# Shaping a minibinder against cofilin

The target is cofilin from scallops (Pectinidae).

Target sequence: MAFLTWQGRRYTNGAPSSGVAVDDQCLQVFEEMKLGHKWSYVVYKITDDKKRIVVDTKAADRSYDDFKQILMNASNNGLCRYGVFDVKFTTRGDQVREKLAFFHWSPDSCKTMEKMLYSSSLKELKSKLKGVHTEIQANDEDDLALSNVLDRCTDKYT

Starting binder sequence: DDGDDDDEEEDRQAAPLAELIERLVRRAESVDEATVARIMFYIYQFAKSKGYKISFQFMHILRGFLLQKLDEKRARRAQ

In silico complex, binder last:
Amino acid sequence: MAFLTWQGRRYTNGAPSSGVAVDDQCLQVFEEMKLGHKWSYVVYKITDDKKRIVVDTKAADRSYDDFKQILMNASNNGLCRYGVFDVKFTTRGDQVREKLAFFHWSPDSCKTMEKMLYSSSLKELKSKLKGVHTEIQANDEDDLALSNVLDRCTDKYT
Amino acid sequence: DDGDDDDEEEDRQAAPLAELIERLVRRAESVDEATVARIMFYIYQFAKSKGYKISFQFMHILRGFLLQKLDEKRARRAQ
């Protein structure tokens, strides 16, 4: 049996299929959010050489609007991002709940290569970030509306 | 830097390749590693036939995009 490989080479030894590795700090910051709610948000980016996902920025005691503005600023420059926001809300019984929402920010204004790069690396990052309560594929500002985020964090039948 | 010109060429080439991948995903009925490899070989041959310059890194990005789109299709069908 003869078969051809990409560029005449056999894919070998279990190397990551995307070629983009998740920097250790990405998991460390996420765990600080998950276990201690230390950060209101973290934003991740892929480095310019397309080899690593790294923490772009993180902050404590910040609003959802602050997080949203960071994502909008990236896309105004043609760039995608990933993010995690610690969503706080109050239930009918006056209980405060906190849930982690993951964001894949990839609006149509971004370059096609940028969108493909973030789509292709999404699974690798998610495999490291265990315990998010919801994932949001956000392609425009309306997808970032706080009401939509809150609906996903609550039981839609409650 | 003149390296930006190569990135711009790959970005211009990305749109038709992304569309090709999405069309192939719509037609796919099952996915195993042999099928993914055959799809990637087809994408490579299509790119070569169009005269595209495709780096090893870009081919890895295309493969990851294919896999993610296949996963999204599976998730929709499981609803």

All structures and binding outcomes here are predicted by computation, and none is measured.

## The binder's third helix and the loop before it

Q: Binder L67 has no steady contact with cofilin. Would the binder bind better or worse after L67R?

A: Much worse, by prediction. R67 only grazes target S17, and the binder shifts. Binder I61 and Q68 find new partners, but contacts with target L122 and K123 vanish, as does that of binder F65 with target S119. The cost probably lies in this repositioning. The parent sequence, meaning the best design so far, is replaced only when a mutant beats it.

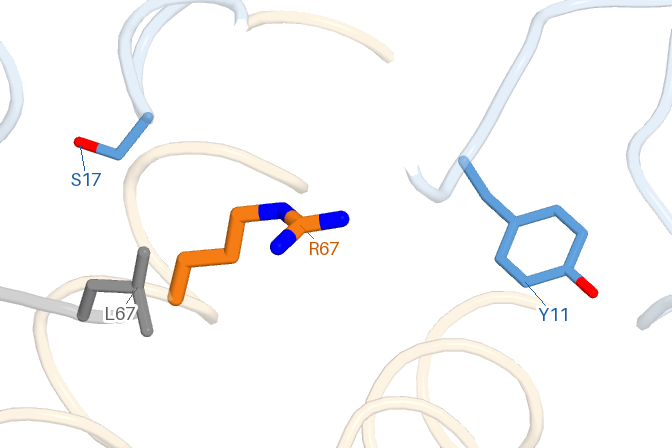
L67R near target Y11 and S17, with the old side chain gray, the new one orange and target residues blue. Only one of the repeated predictions is pictured each time, with dashes for its possible hydrogen bonds; only those that persist from model to model count as bonds in the text.

Q: Binder L62 rests on target M116, while R63 has no steady partner. Suppose L62M + R63K were present. Would this be a poorer binder?

A: No, it is predicted to be about as good. M62 reaches target M113 as well as M116, and K63 stays free. Both changes preserve side-chain character, which may explain the tie.

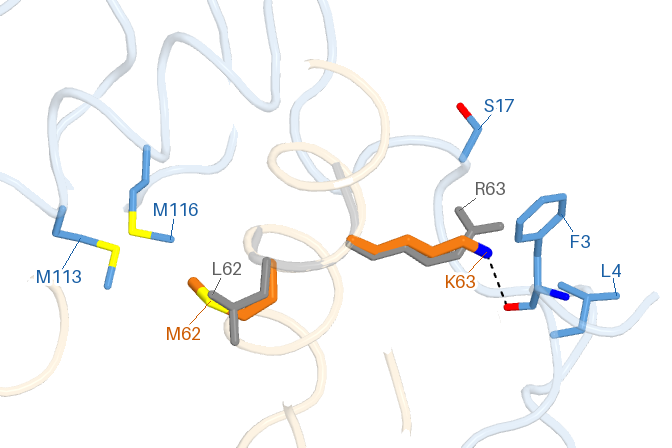
L62M + R63K with target F3, S17, M113 and M116.

Q: Binder S55, in the loop, makes no lasting target contact. What is the verdict on S55P: tighter, looser or the same?

A: The same, as modelled. Proline restricts the backbone but also stays off the target. Binder Q68 loses target L122, apparently at little cost.

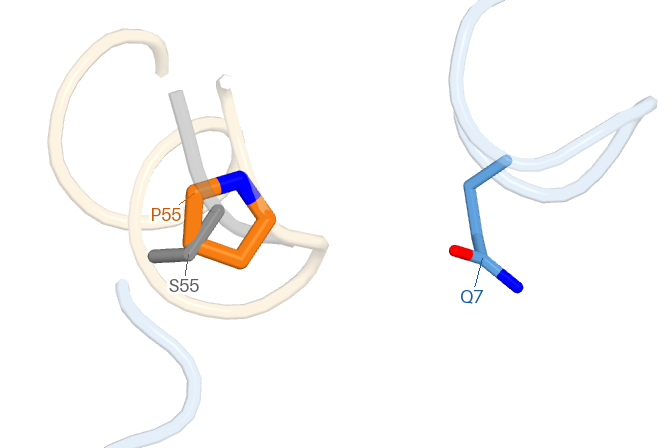
S55P near target Q7.

Q: Binder H60 hydrogen-bonds to the backbone of target S17 and lies against S18. Should H60Q be a priority to make?

A: Yes, predicted binding rises, and this mutant becomes the parent sequence. Q60 only brushes target S17, S18 and G19, so added contact does not explain the gain. Perhaps a flexible side chain fits beside this loop more easily than a rigid ring.

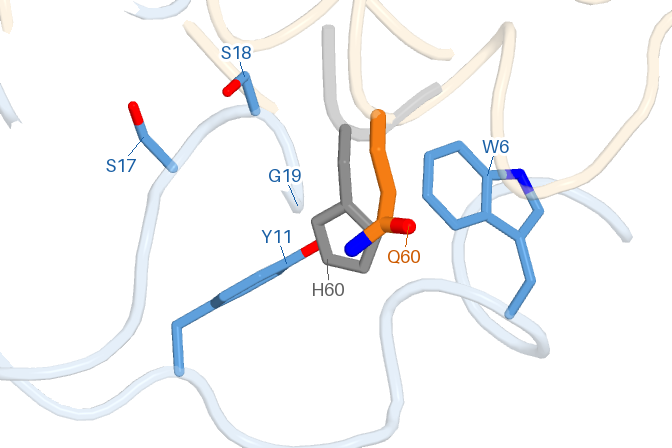
H60Q with target W6, Y11 and S17 to G19.

Q: Binder R63 now skims target Q7, Y11 and S17, and D71 forms a salt bridge with target K123. Does R63H + D71A damage the interface?

A: No, binding is expected to hold. H63 meets target W6 and binder F56 gains target R9, while the salt bridge goes and binder E10 leaves target M113. Either the bridge is worth little or the gains offset it.

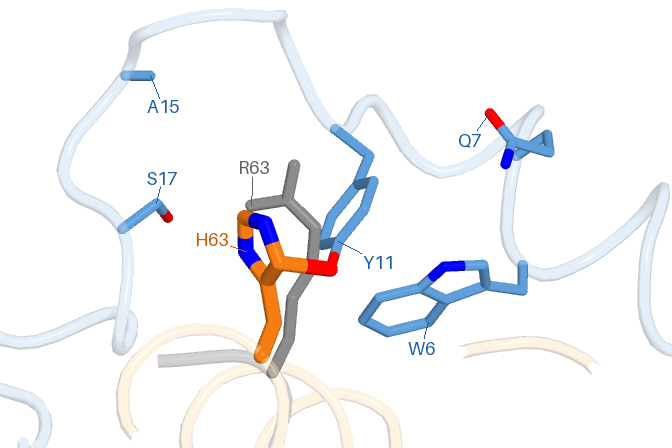
R63H near target W6, Q7, Y11 and S17.

## Where the binder's three helices meet the target

Q: Binder A18 lightly touches target T112 and M116, and F65 covers M116 and S119. Is A18E + F65Y worse than the parent sequence?

A: No, it is computed to be equivalent. E18 sits more fully against the same pair, and Y65 keeps both partners, presumably because the ring survives. The binder shifts, and its I61 loses target M116.

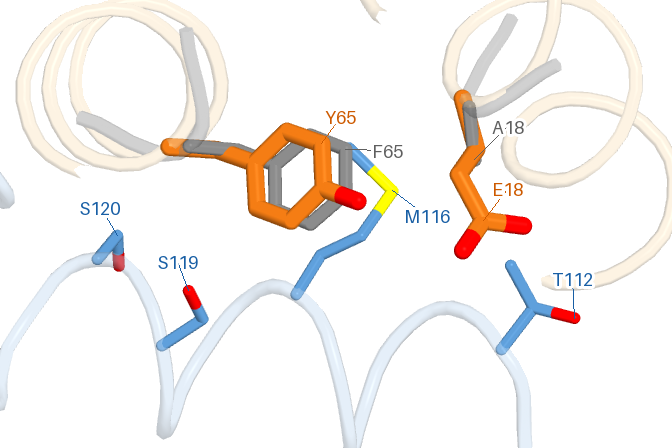
A18E + F65Y with target T112, M116, S119 and S120.

Q: Binder A15 grazes target T112, and Q60 brushes the S17 to G19 loop. Is binding better or worse after A15V + Q60Y?

A: Far worse, the prediction says. V15 leans on T112, Y60 lies against target W6, and the binder moves, its F65 losing target S119. A bulky ring at 60 may be to blame, but this pair cannot separate the changes.

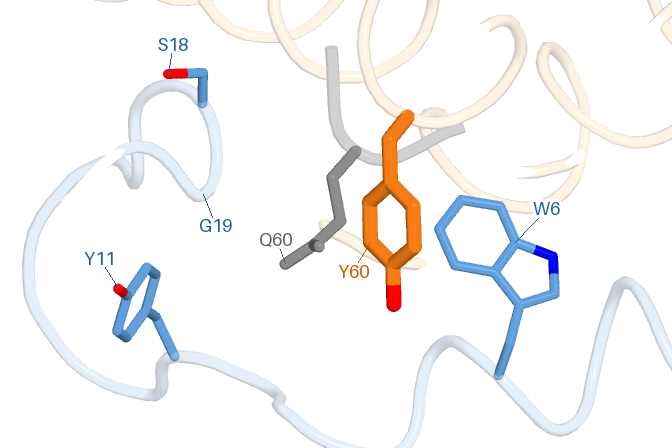
Q60Y with target W6, Y11, S18 and G19.

Q: Binder M40 contacts target F3, and Q57 hydrogen-bonds to the backbone of target D49. Suppose M40L + Q57T were present. Would the binder be poorer?

A: Yes, it is predicted to be poorer. Neither new residue holds a target contact, and the binder shifts. Both side chains are shorter and plausibly fall out of reach, though either loss could dominate.

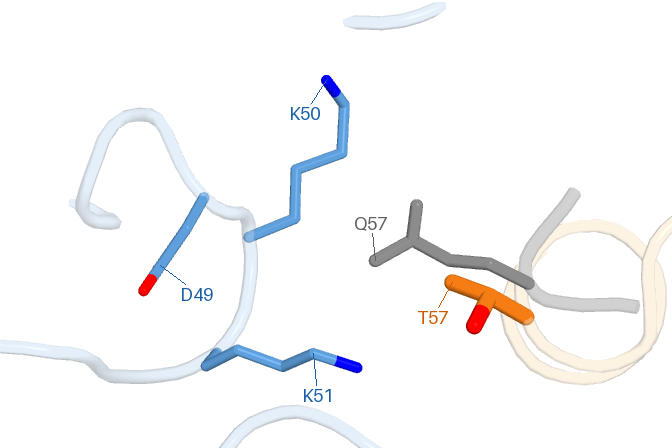
Q57T beside target D49, K50 and K51.

Q: Binder A14 nestles against target T112 and M113. Is A14M tighter, looser or the same?

A: Looser, as modelled. M14 keeps M113 but trades T112 for M116, and binder Y44 gains target W6. In this parent sequence, the longer side chain may spoil the close approach to T112.

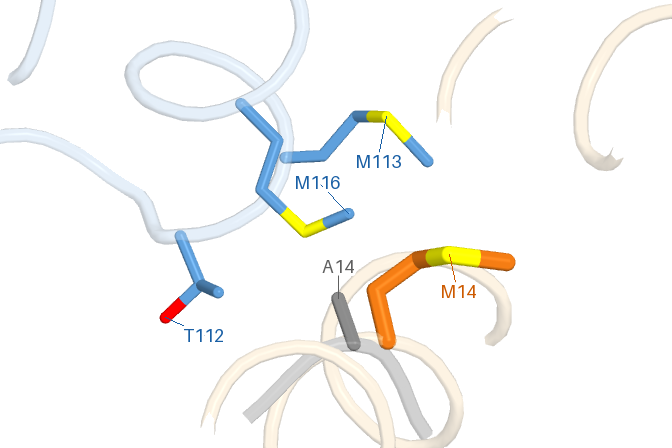
A14M with target T112, M113 and M116.

## Around target K111 to M116

Q: Binder D11 touches target K111 and T112 and hydrogen-bonds to the backbone of T112 and M113, while F58 rests on M113. Does D11E + F58L deserve priority?

A: Yes, predicted binding improves, and both changes enter the parent sequence. E11 keeps those contacts and adds a hydrogen bond to T112, while L58 only skims M113. Carboxylates suit the free backbone NH groups at the start of a helix, and glutamate may reach them more comfortably. Still, either change could supply the gain.

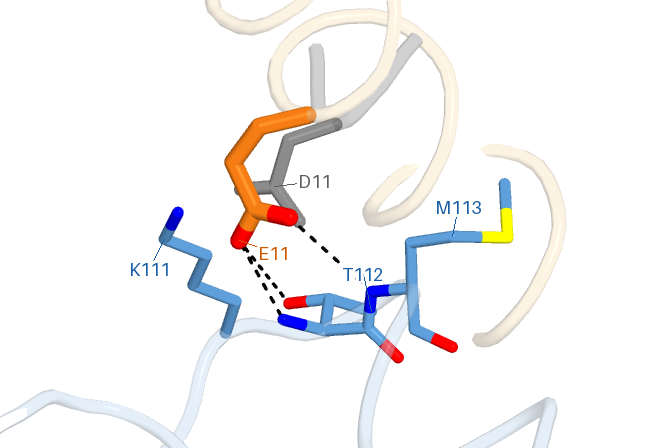
D11E with target K111, T112 and M113.

Q: Binder Y52 has no steady target partner, and L62 lies on target M116. Does Y52W + L62S harm the interface?

A: No, binding likely holds in the model. W52 stays free and S62 hardly reaches M116. Binder E11 loses its extra hydrogen bond, and A14 and A18 lose contacts too. Binder L58 settles onto target M113, which may compensate.

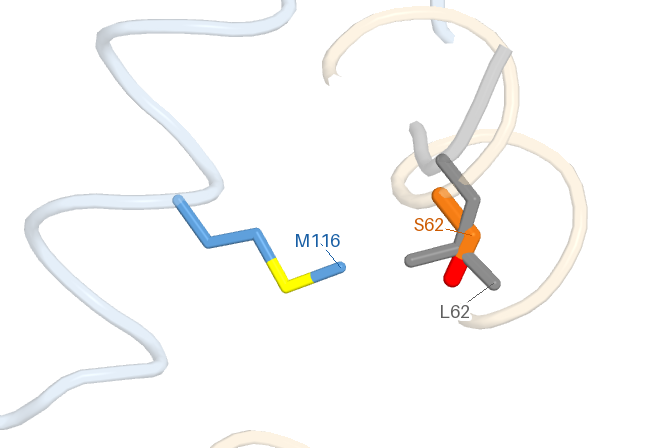
L62S beside target M116.

Q: Binder A15 still only grazes target T112. Is A15V alone worse than the parent sequence?

A: No, it is predicted to be equivalent. V15 makes fuller contact with T112, to no evident benefit. This points to Q60Y as the trouble in the earlier pair, although the parent sequence has since changed.

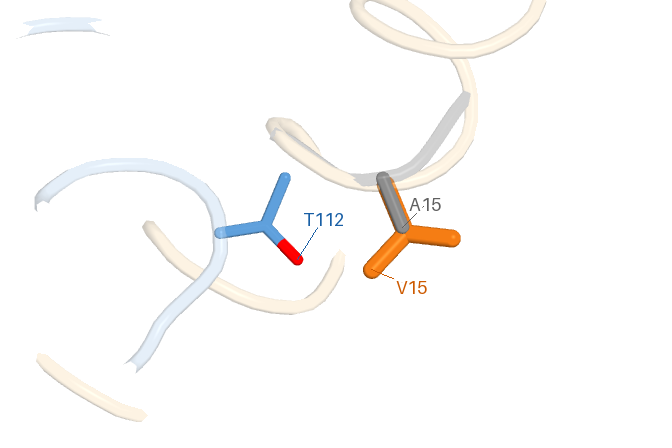
A15V beside target T112.

## Along target W6 to S18

Q: Binder L67 remains without a steady partner. In the current parent sequence, is binding better or worse after L67R?

A: Neither, it is expected to be similar. The binder shifts again, but R67 now rests on target P16 and no other contacts are lost. The earlier large penalty evidently depends on the surrounding sequence.

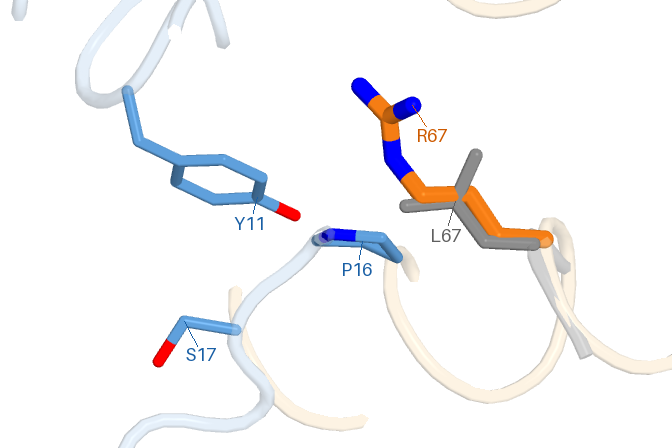
L67R with target Y11, P16 and S17.

Q: Binder Q60 now hydrogen-bonds to target Y11 and touches S18, while F65 covers target M116 and S119. Would Q60A + F65Y make a poorer binder?

A: No, one about as good, by prediction. A60 keeps only S18, and Y65 retains both partners. The bond to Y11 seems dispensable.

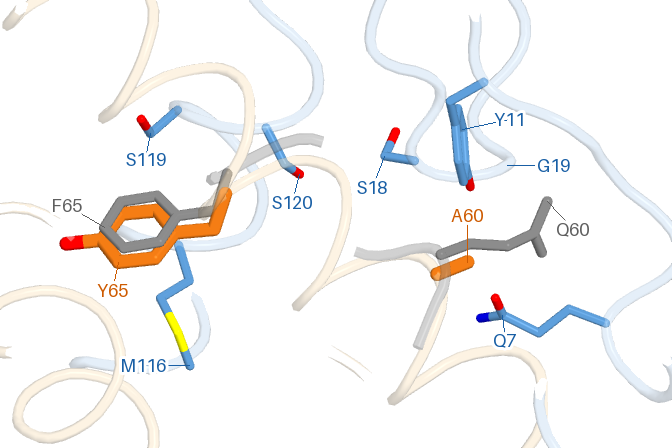
Q60A + F65Y with target Y11, S18, M116 and S119.

Q: Binder A15 skims target T112, and R63 has no firm contact. What is the verdict on A15E + R63E?

A: Predicted binding is the same. E15 leans on T112, and E63 gains a hydrogen bond to target W6 and a salt bridge with target R10. Such bonds may only repay the cost of stripping water from charged groups.

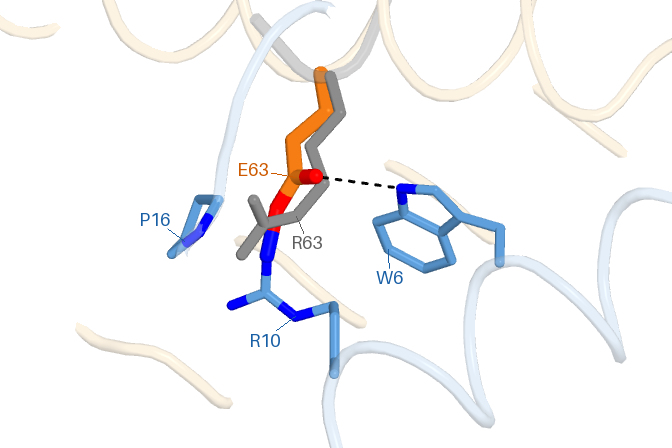
R63E with target W6, R10 and P16.

## The methionine patch and neighbouring loops

Q: Binder E10 pairs with target K50 and touches M113, while I61 sits on target M116 and L117. Should E10L + I61K be prioritized?

A: No, predicted binding falls sharply. The model cannot place this mutant reliably, so its contacts are unknown. Losing a salt bridge and pushing a charge into a hydrophobic patch are both plausible causes.

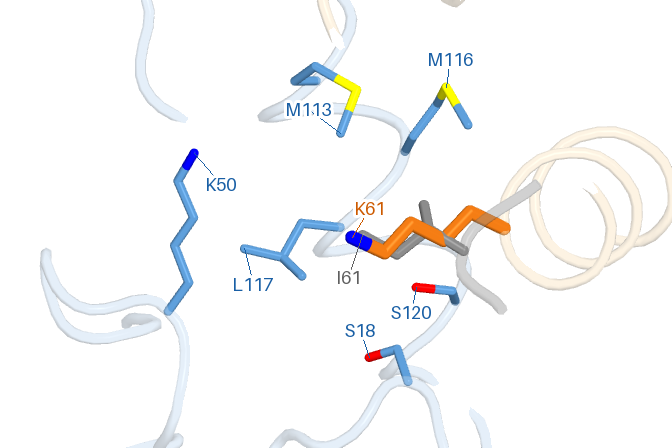
I61K with target K50, M113, M116 and L117.

Q: Binder A14 contacts target T112 and M113, and A18 contacts M116. Does A14M + A18R damage the interface?

A: No, binding is computed to hold. M14 spans all three, and R18 touches T112 and M116, while binder E10 loses its salt bridge and E11 some contact. Unlike before, M14 keeps T112, perhaps helped by R18 or the newer parent sequence.

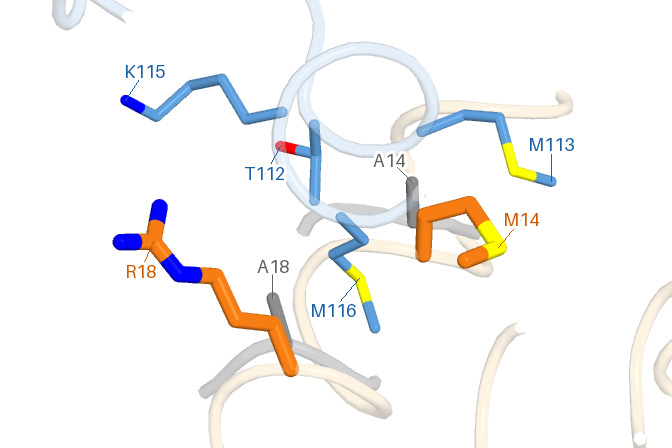
A14M + A18R with target T112, M113, K115 and M116.

Q: Binder Q60 bonds to target Y11 and lies against S18. Is Q60L worse than the parent sequence?

A: No, the two are predicted to be equivalent. L60 keeps S18 and gives up Y11. The earlier gain at 60 may therefore owe more to removing histidine than to glutamine's hydrogen bond.

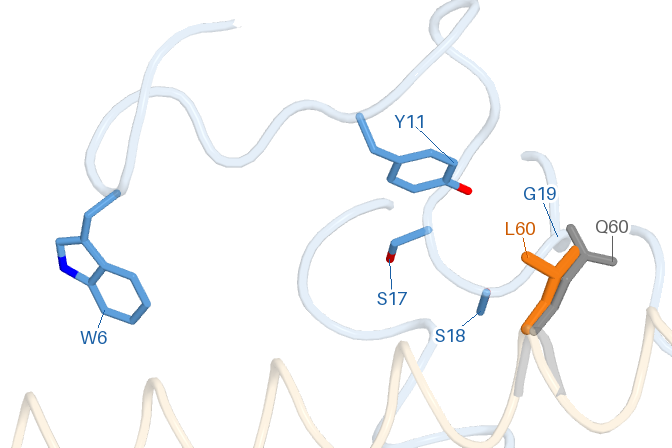
Q60L with target W6, Y11 and S17 to G19.

## What cofilin wants from a binder

The best design carries D11E + F58L + H60Q. It is predicted to bind far better than the starting binder, with a confidently modelled interface.

Final sequence: DDGDDDDEEEERQAAPLAELIERLVRRAESVDEATVARIMFYIYQFAKSKGYKISFQLMQILRGFLLQKLDEKRARRAQ

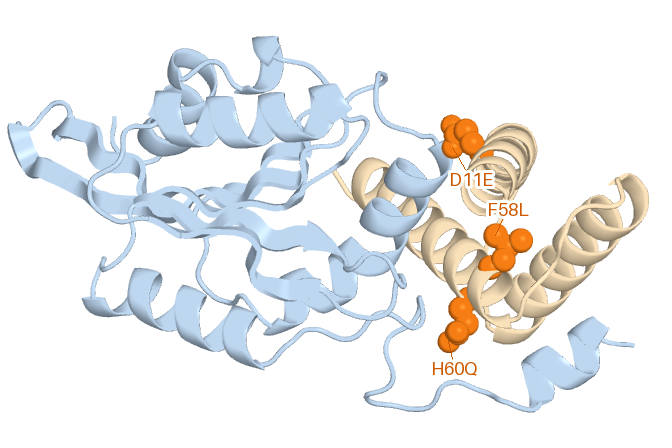
The final complex, with cofilin pale blue, the binder pale orange and the side chains that differ from the start as orange spheres.

The predictions favor hydrophobic cover for target M113, M116 and L117, with isoleucine at binder 61 and an aromatic ring at 65. They favor glutamate at binder 11, facing the backbone of target T112 and M113, though its gain comes together with L58. Binder 60 does best with a non-aromatic side chain such as glutamine, leucine or alanine, and alanine is the safer choice at 14.

Binder E10 and Q57, which reach the target's D49 and K50 loop, are worth keeping, as is M40, although each is changed only as part of a pair. Binder positions 15, 18, 55, 62, 63 and 71 appear tolerant, and extra contacts there bring no predicted gain. The predictions argue against rings at 60 and against lysine at 61 combined with the loss of E10. Arginine at 67 and methionine at 14 call for caution, since their cost depends on the rest of the sequence.